The target is a MarR family winged helix-turn-helix transcriptional regulator from Merdimonas faecis.

Target sequence: MILVKWLSIAERYSKIYLDRLLAPLGLNSSQHMYITVICQNPGITQEEFTELTYLNPSNITRALNSLIRSGFISKETDPKDRRKNCLYPTARAYEANRQILDALDYIKDTLLDGYSPSEKELFLKILKETALRAVALTSQKGDPHHETDTDISKSIGT

The site centres on the target helix running from Ala91 to Gln99, with Thr90 just before it and strand residues Glu76 and Tyr88 alongside. The binder is a 64-residue miniprotein.

Starting binder: SFRRAMGRYPISPEADEILRRFLRARRRGDRAEMKRLIEEFKEAAKGKYPFAVEYMEEQYRRAQ

Folding the sequences together gives this model.
């Protein structure tokens, strides 16, 4: 009970705050990971993006189409393999990416203020491991992208 | 609604095409083409995309 409660509160209010910071860019909090991941991995296929982000594939298609219409992402069929759709950032996406990363750093620094560097590092490590275990609970032995009604907005994390 | 569409960064199809060619050259490891395309991008972008330029220059340095 305590774990799930605090995860839900932290996620909900982090999203509300991130929506506020990203609104001037024409983006909402659900779109930030698409921009950051594709800018970090230009040419990533939609299949690779789905595997990396643990998102529902139908949600990914819808969000990418919106970002393409808004001029942040382009999708190209690989001339060597027409089943591959490669995702590229536009110049607009790289400009937005800088501000997104700054906003994410600000949230991290604000939410973790007052802890030592080692405490912050341990917390982030445990949080990432917790998220991956939760993914595994819902996707065990099956397709790693098994869709349910999930509202998981997760950092890819490095 | 219509206010939401704008973001602060303009769309530039010419600069985006040059960026795309740069990303393809990067994938091929063609450093000479990457260098030429950075200069073409700067000229087409006219100062509008400093962070895209920063990314391209970093990728060129890493391609050694």
């Amino acid at each position: 009970m305590i774990l799930v409660k605090w995860l839900s509160i932290a996620e909900r209010y982090s999203k509300i705050y991130l929506d506020r910071l990203l609104a001037p860019l024409g983006l909402n909090s659900s779109q930030h990971m698409y921009i950051t991941v594709i800018c970090q991995n230009p040419g990533i296929t939609q299949e690779e993006f789905t595997e990396l982000t643990y998102l529902n594939p139908s949600n990914i298609t819808r969000a990418l189409n919106s970002l393409i219409r808004s001029g942040f992402i382009s999708k190209e069929t690989d001339p060597k393999d027409r089943r591959k759709n490669c995702l590229y950032p536009t110049a607009r996406a790289y400009e937005a990416n800088r501000q997104i990363l700054d906003a994410l750093d600000y949230i991290k620094d604000t939410l973790l203020d007052g802890y030592s560097p080692s405490e912050k590092e341990l917390f982030l490590k445990i949080l990432k491991e917790t998220a991956l275990r939760a993914v595994a609970l819902t996707s065990q032995k099956g397709d790693p992208h098994h869709e349910t009604d999930t509202d998981i907005s997760k950092s890819i994390g490095t | 609604s219509f206010r939401r569409a704008m973001g602060r960064y303009p769309i530039s199809p010419e600069a985006d095409e040059i960026l795309r060619r740069f990303l393809r050259a990067r994938r091929r490891g063609d450093r000479a083409e990457m260098k030429r395309l950075i200069e073409e991008f700067k000229e087409a972008a006219k100062g509008k995309y400093p962070f895209a330029v920063e990314y391209m220059e970093e990728q060129y340095r890493r391609a050694q």

All structures and outcomes here are computed, not measured. Each trial makes replacements in the reference, the best binder so far.

## Trial 1

Q: Binder Phe51 rests against target Glu95 and Arg98, its backbone hydrogen-bonding to Glu95. Does Phe51→Ala give the target a stronger predicted partner?

A: Yes, a much stronger one, which becomes the reference. Alanine keeps those contacts, suggesting that the ring is unnecessary and may crowd the target helix.

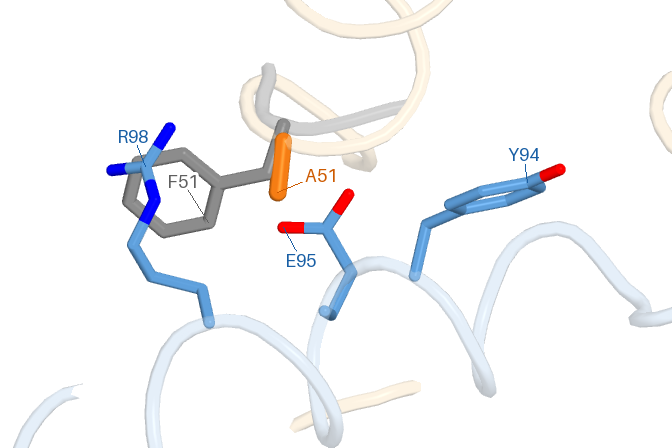
Phe51→Ala beside target Tyr94, Glu95 and Arg98, with the old side chain gray, the new one orange and the target blue. The close-ups each come from a single predicted structure, whose polar contacts are dashed; some don't hold up in repeat predictions, and the text doesn't count them.

## Trial 2

Q: Binder Asp16 touches target Thr90 and hydrogen-bonds to the Ala91 backbone. In the model, does Asp16→Ser tighten or loosen the complex?

A: It loosens it greatly. Serine keeps both contacts, but binder Leu19 and Ala52 lose touch with Ala91. A carboxylate probably suits the exposed backbone NH groups at this helix's start better than a hydroxyl.

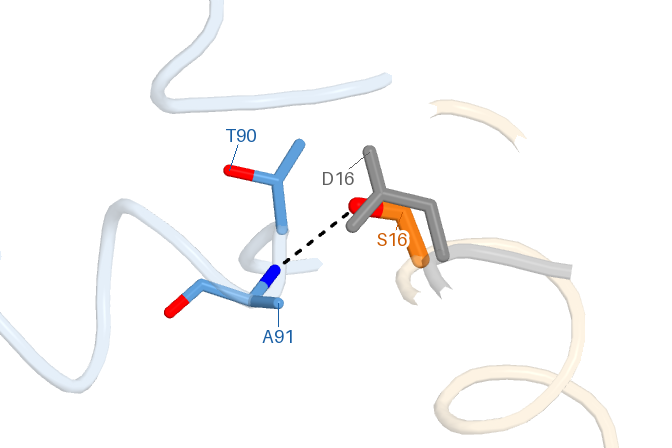
Asp16→Ser beside target Thr90 and Ala91.

## Trial 3

Q: Binder Leu19 nestles against target Thr90, Ala91 and Tyr94. Does Leu19→Tyr reduce predicted binding?

A: Yes, sharply, and no reliable pose emerges. The longer, rigid tyrosine probably cannot fit leucine's space.

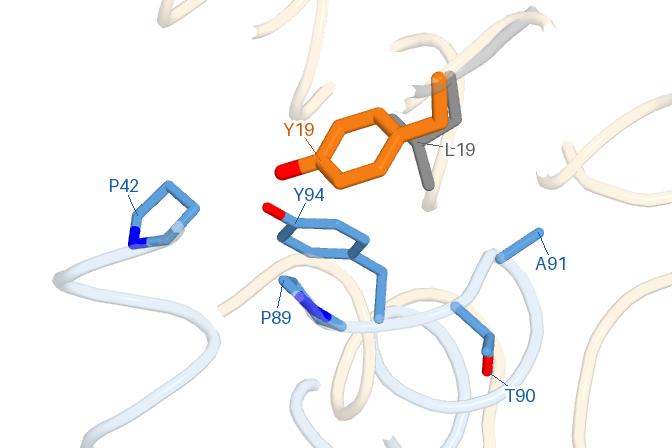
Leu19→Tyr overlaid on the reference pose, near target Thr90, Ala91 and Tyr94.

## Trial 4

Q: Binder Ile11 touches target Arg92, Phe41 touches Ala91, and Tyr49 touches both plus Glu95. Is Ile11→Ala/Phe41→Ile/Tyr49→Asp predicted to bind more tightly?

A: No, far less tightly, with no dependable placement. Lost packing or an acid near Glu95 could be responsible, but the effects cannot be separated.

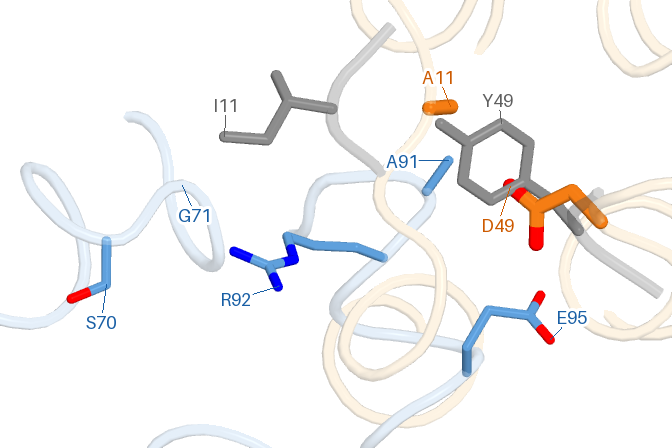
Tyr49→Asp and Ile11→Ala overlaid on the reference pose, near target Ala91, Arg92 and Glu95.

## Trial 5

Q: Binder Arg20 forms a salt bridge with target Glu76 and contacts Ser74 and Tyr88, while binder Tyr55 leans on Tyr94. Is predicted binding diminished in Arg20→Ile/Tyr55→Glu?

A: Yes, greatly, and the model cannot settle on a pose. A salt bridge and an aromatic partner are removed together, so neither can be singled out.

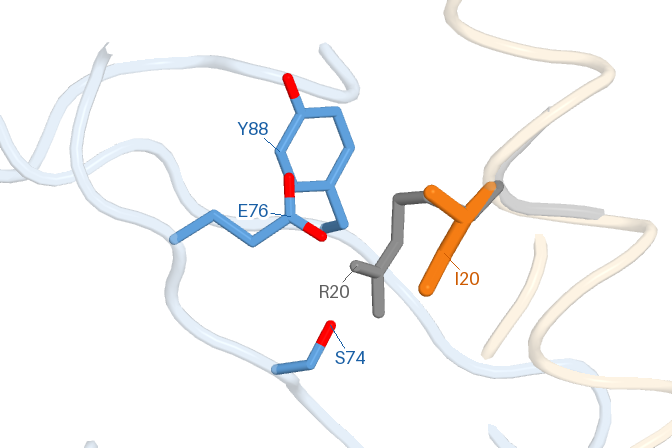
Arg20→Ile overlaid on the reference pose, near target Ser74, Glu76 and Tyr88.

## Trial 6

Q: Binder Ser1 has no lasting contact. Ala52 lies against target Ala91 and Tyr94, its backbone hydrogen-bonding to Glu95. Does Ser1→Arg/Ala52→Glu make a stronger predicted partner?

A: No, a much weaker one, without a trustworthy pose. The likelier culprit is glutamate, which brings bulk and negative charge close to Glu95.

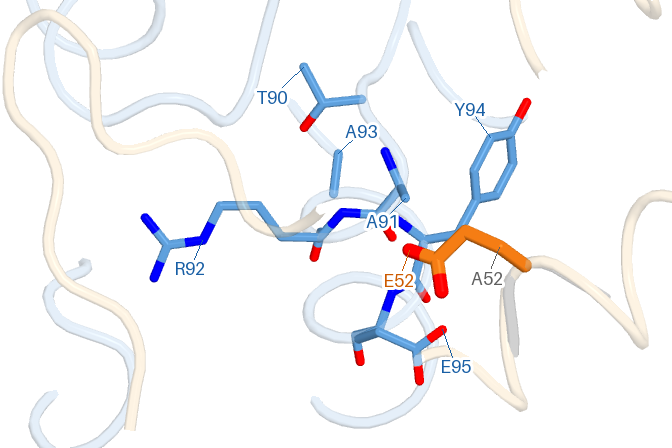
Ala52→Glu overlaid on the reference pose, near target Ala91, Tyr94 and Glu95.

## Trial 7

Q: Binder Tyr9 contacts target Leu25, Arg92, Glu95 and Gln99, Asp16 bonds to Ala91, and Pro50 grazes Glu95. Does Tyr9→Gln/Asp16→Ser/Pro50→His tighten or loosen the modelled complex?

A: It loosens it greatly, leaving the pose uncertain. Asp16→Ser is costly alone, so this says little about the other two.

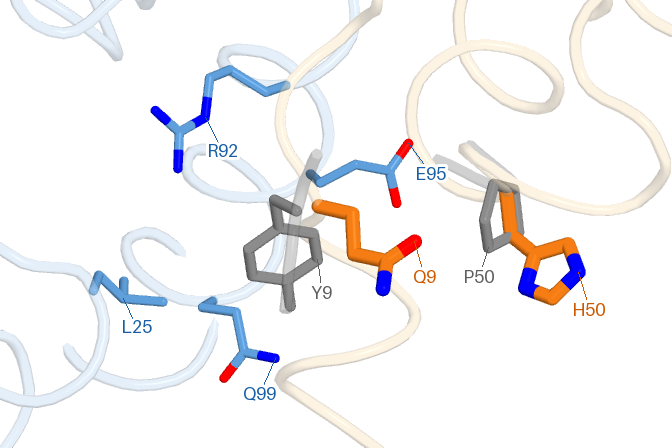
Tyr9→Gln and Pro50→His overlaid on the reference pose, near target Leu25, Arg92, Glu95 and Gln99.

## Trial 8

Q: Binder Asp16, Phe41 and Ala52 all meet target Ala91. Does Asp16→Ile/Phe41→Leu/Ala52→Phe reduce predicted binding?

A: Yes, severely, with no convincing pose. Isoleucine lacks aspartate's hydrogen-bonding group and phenylalanine may overfill position 52, though neither is tested alone.

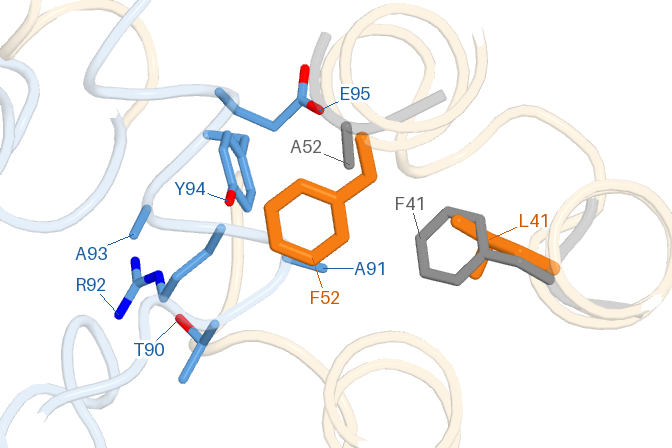
Ala52→Phe and Phe41→Leu overlaid on the reference pose, near target Ala91, Tyr94 and Glu95.

## Trial 9

Q: Binder Ala52 sets only a methyl against target Ala91 and Tyr94. Is Ala52→Trp predicted to bind more tightly?

A: No, far less tightly, and it finds no reliable placement. This lone replacement suggests that the two helices pass too close to admit a large side chain.

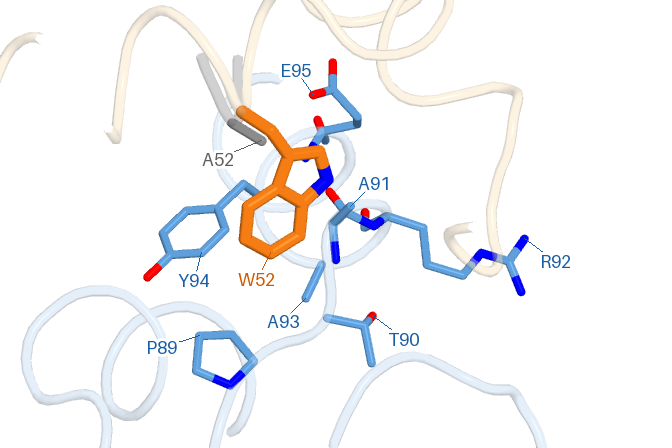
Ala52→Trp overlaid on the reference pose, near target Ala91, Tyr94 and Glu95.

## Trial 10

Q: Binder Arg8 brushes target Pro24, and binder Leu23 rests on target Pro42. Is predicted binding diminished in Arg8→Ala/Leu23→His?

A: No, it is enhanced, and this becomes the reference. Ala8 makes no lasting contact. His23 keeps Pro42, reaches Tyr88 and Tyr94, and hydrogen-bonds to Tyr94. A polar ring plausibly suits these tyrosines, although the gain belongs to the pair.

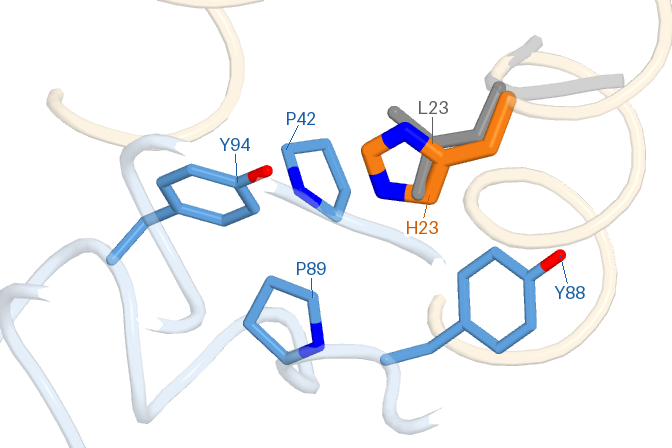
Leu23→His among target Pro42, Tyr88 and Tyr94.

## Trial 11

Q: Binder Tyr55 lies against target Tyr94. Does Tyr55→Glu give a stronger predicted partner?

A: No, a roughly equivalent one, and the reference stays. Glutamate still touches Tyr94, so a ring seems optional here.

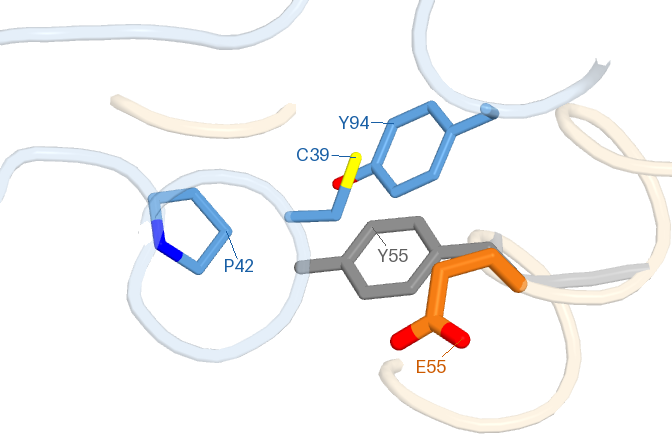
Tyr55→Glu near target Cys39, Pro42 and Tyr94.

## Trial 12

Q: Binder Ala5 skims target Pro24 and Leu25, Tyr9 contacts Arg92 and Glu95, and Arg20 pairs with Glu76. Does Ala5→Leu/Tyr9→Arg/Arg20→His tighten or loosen the modelled complex?

A: It loosens it, and the binder shifts. Leu5 has no lasting contact, Arg9 only grazes target Arg69, and His20 hydrogen-bonds to Glu76 and touches Tyr88. Losing Tyr9's hold may drive the shift, during which binder His23 also loses its bond to Tyr94.

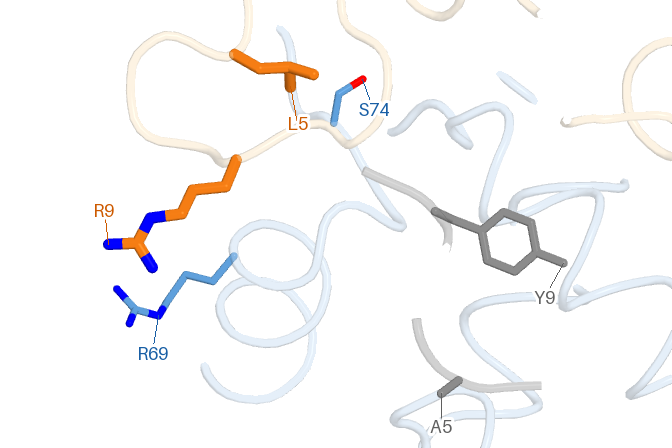
Tyr9→Arg and Ala5→Leu near target Arg69 and Ser74, with the old binder overlaid on the new pose.

## Trial 13

Q: Binder Gly7 has no lasting contact, Arg20 forms its salt bridge with target Glu76, and Arg27 hydrogen-bonds to Tyr88. Does Gly7→Glu/Arg20→Ile/Arg27→Lys reduce predicted binding?

A: No, it increases it, and all three carry forward. Ile20 sits against Glu76 and Tyr88, while Glu7 and Lys27 make no steady contact. Nonpolar packing may substitute for the salt bridge, though no replacement is isolated. The contacts do not explain the contrast with trial 5, which has Ile20 in a different background.

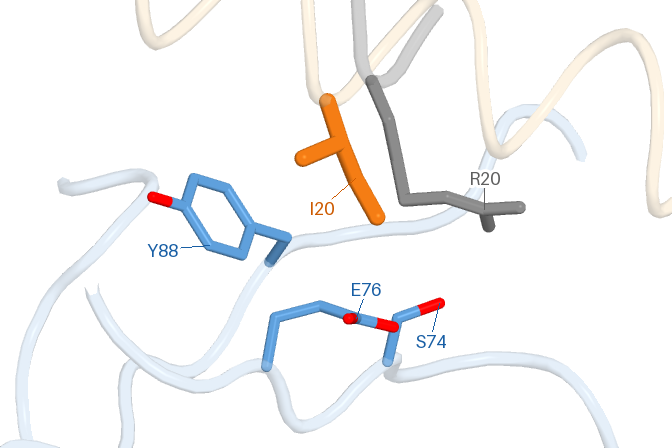
Arg20→Ile beside target Ser74, Glu76 and Tyr88.

## Trial 14

Q: Binder Tyr55 still touches target Tyr94. With Ile20 present, is Tyr55→Glu predicted to bind more tightly?

A: No, about as tightly, so Tyr55 stays. Glutamate again keeps the contact. The two replacements of trial 5 coexist here, suggesting that their effect depends on the rest of the binder.

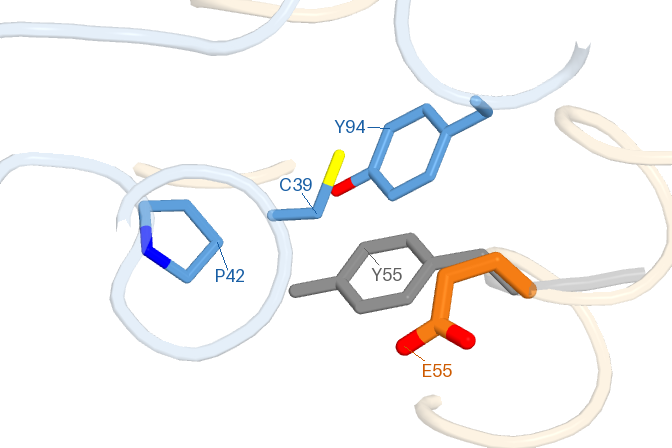
Tyr55→Glu near target Cys39, Pro42 and Tyr94.

## Trial 15

Q: Binder Met6 touches target Phe72 and Arg92, Tyr55 touches Tyr94, and Arg62 has no lasting contact. Is predicted binding diminished in Met6→Gly/Tyr55→Glu/Arg62→Lys?

A: No, it is essentially undiminished, and the reference stands. Glu55 keeps Tyr94 and Lys62 stays free. Gly6 gives up methionine's contacts, but binder Tyr9 now packs against Arg92, perhaps compensating.

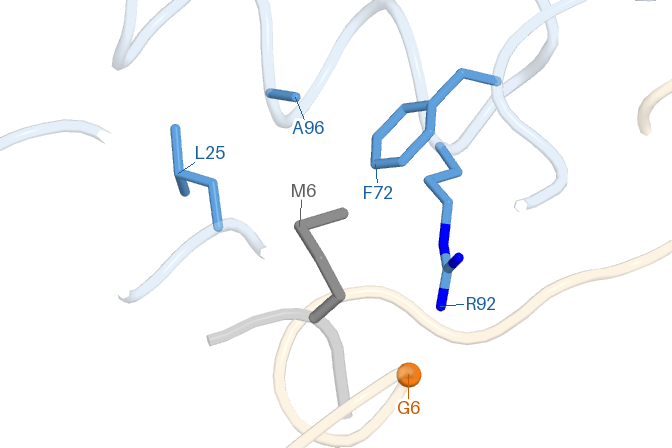
Met6→Gly near target Leu25, Phe72 and Arg92.

## Trial 16

Q: Binder Tyr49 and Ala52 both contact target Ala91 and Glu95, and Glu54 forms a salt bridge with Arg98. Does Tyr49→Gln/Ala52→Arg/Glu54→Met make a stronger predicted partner?

A: No, a far weaker one, with no credible pose. Crowding at position 52 would fit earlier trials, but the lost ring and charge may also matter.

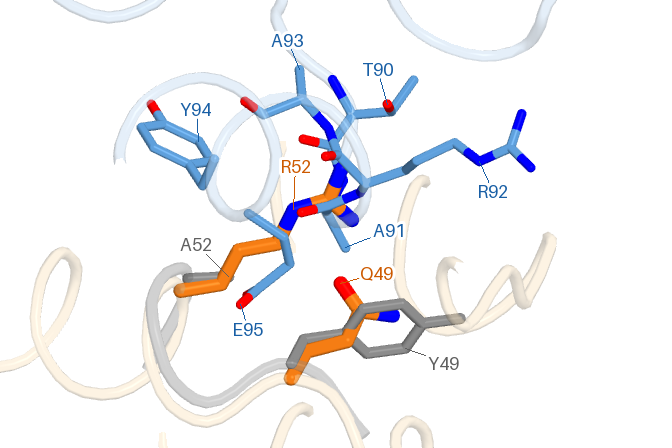
Ala52→Arg and Tyr49→Gln overlaid on the reference pose, near target Ala91, Tyr94 and Glu95.

## Trial 17

Q: Binder Tyr9 contacts target Arg92 and Glu95, Asp16 contacts Thr90 and Ala91, and Ile20 contacts Glu76 and Tyr88. Does Tyr9→Trp/Asp16→Glu/Ile20→Tyr tighten or loosen the modelled complex?

A: It loosens it. All three keep those partners, and Trp9 adds target Leu25, Ala96 and Gln99. Yet binder His23 loses its bond to Tyr94, and Met6 and Ile11 lose packing. The larger side chains may disturb the fit elsewhere.

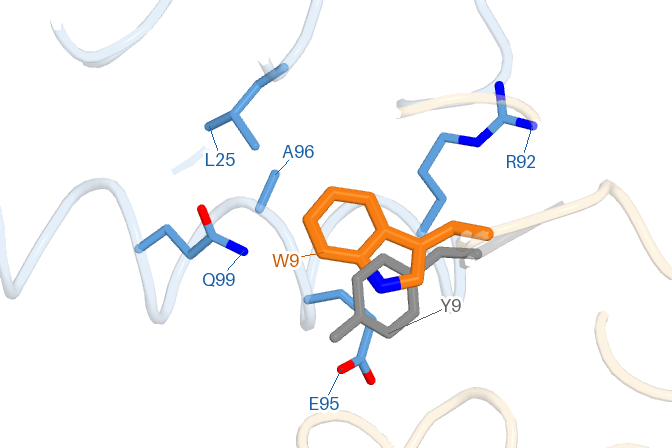
Tyr9→Trp among target Leu25, Arg92, Glu95, Ala96 and Gln99.

## Trial 18

Q: Binder Arg24 lightly brushes the target around Glu76 and Tyr88, and Tyr49 covers Ala91 and Glu95. Does Arg24→Asn/Tyr49→Leu reduce predicted binding?

A: Yes, markedly. Asn24 only skims Tyr88 and Leu49 keeps tyrosine's partners, while binder Met6, Ile11 and Pro50 lose contacts. The ring may brace its neighbours, but the contacts do not fully explain so large a drop.

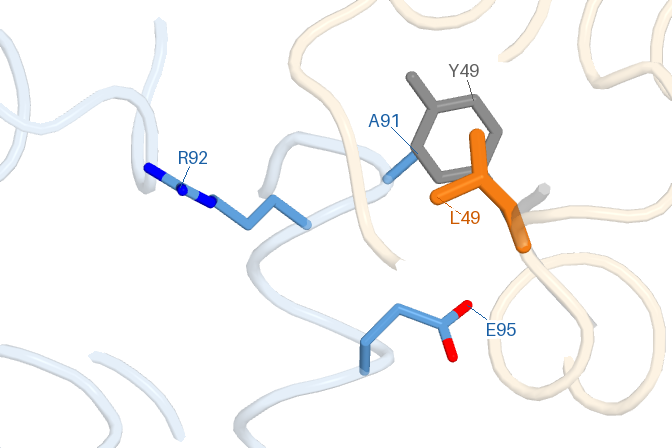
Tyr49→Leu beside target Ala91, Arg92 and Glu95.

## Trial 19

Q: Binder Phe2 touches target Gly26, Leu27 and Phe72, Ile20 touches Glu76 and Tyr88, and Ala52 contacts Ala91, Tyr94 and Glu95. Is Phe2→Tyr/Ile20→Ala/Ala52→Leu predicted to bind more tightly?

A: No, much less tightly. Tyr2 keeps only Gly26, Ala20 keeps only Tyr88, and Leu52 loses the backbone bond to Glu95. Binder Leu19 and Phe41 also lose Ala91, as they might if leucine wedges the helices apart, though all three replacements could contribute.

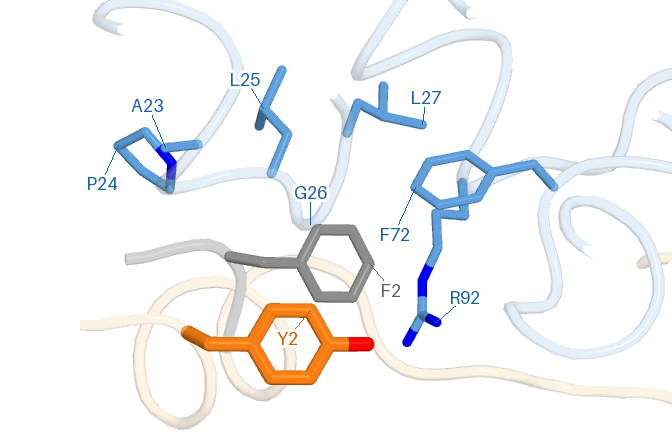
Phe2→Tyr near target Gly26, Leu27 and Phe72.

## What the target asks for

The best design comes from trial 13 and carries Gly7→Glu/Arg8→Ala/Arg20→Ile/Leu23→His/Arg27→Lys/Phe51→Ala. It is predicted to bind far better than the starting binder, with a confidently modelled interface.

Final binder: SFRRAMEAYPISPEADEILIRFHRARKRGDRAEMKRLIEEFKEAAKGKYPAAVEYMEEQYRRAQ

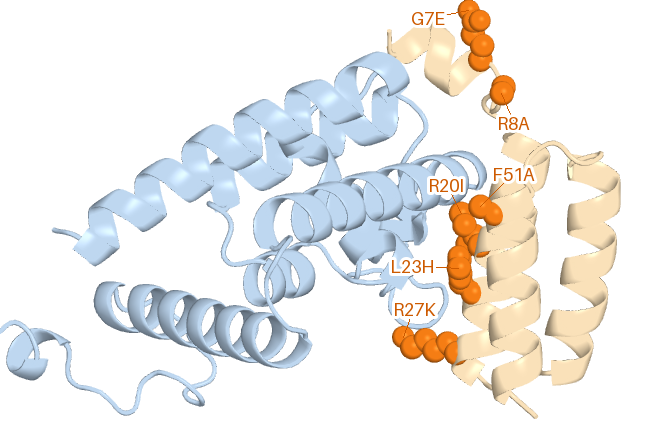
The final complex, with the target pale blue, the binder pale orange and the side chains that differ from the start as orange spheres.

The predictions favor a close fit to the target helix beginning at Ala91. They prefer alanine at binder positions 51 and 52, whose backbones bond to target Glu95, along with aspartate at 16 for the Ala91 backbone and leucine at 19 against Thr90, Ala91 and Tyr94.

With less certainty, because these positions change only alongside others, they favor histidine at binder position 23 for target Tyr94, isoleucine at 20 over Glu76 and Tyr88, aromatics at 2, 9, 41 and 49, and glutamate at 54 opposite Arg98. Binder position 55 accepts tyrosine or glutamate in the later designs, and Met6 appears dispensable.

The predictions argue against enlarging binder position 52, placing tyrosine at 19 or serine at 16, and adding bulk merely to touch more of the target.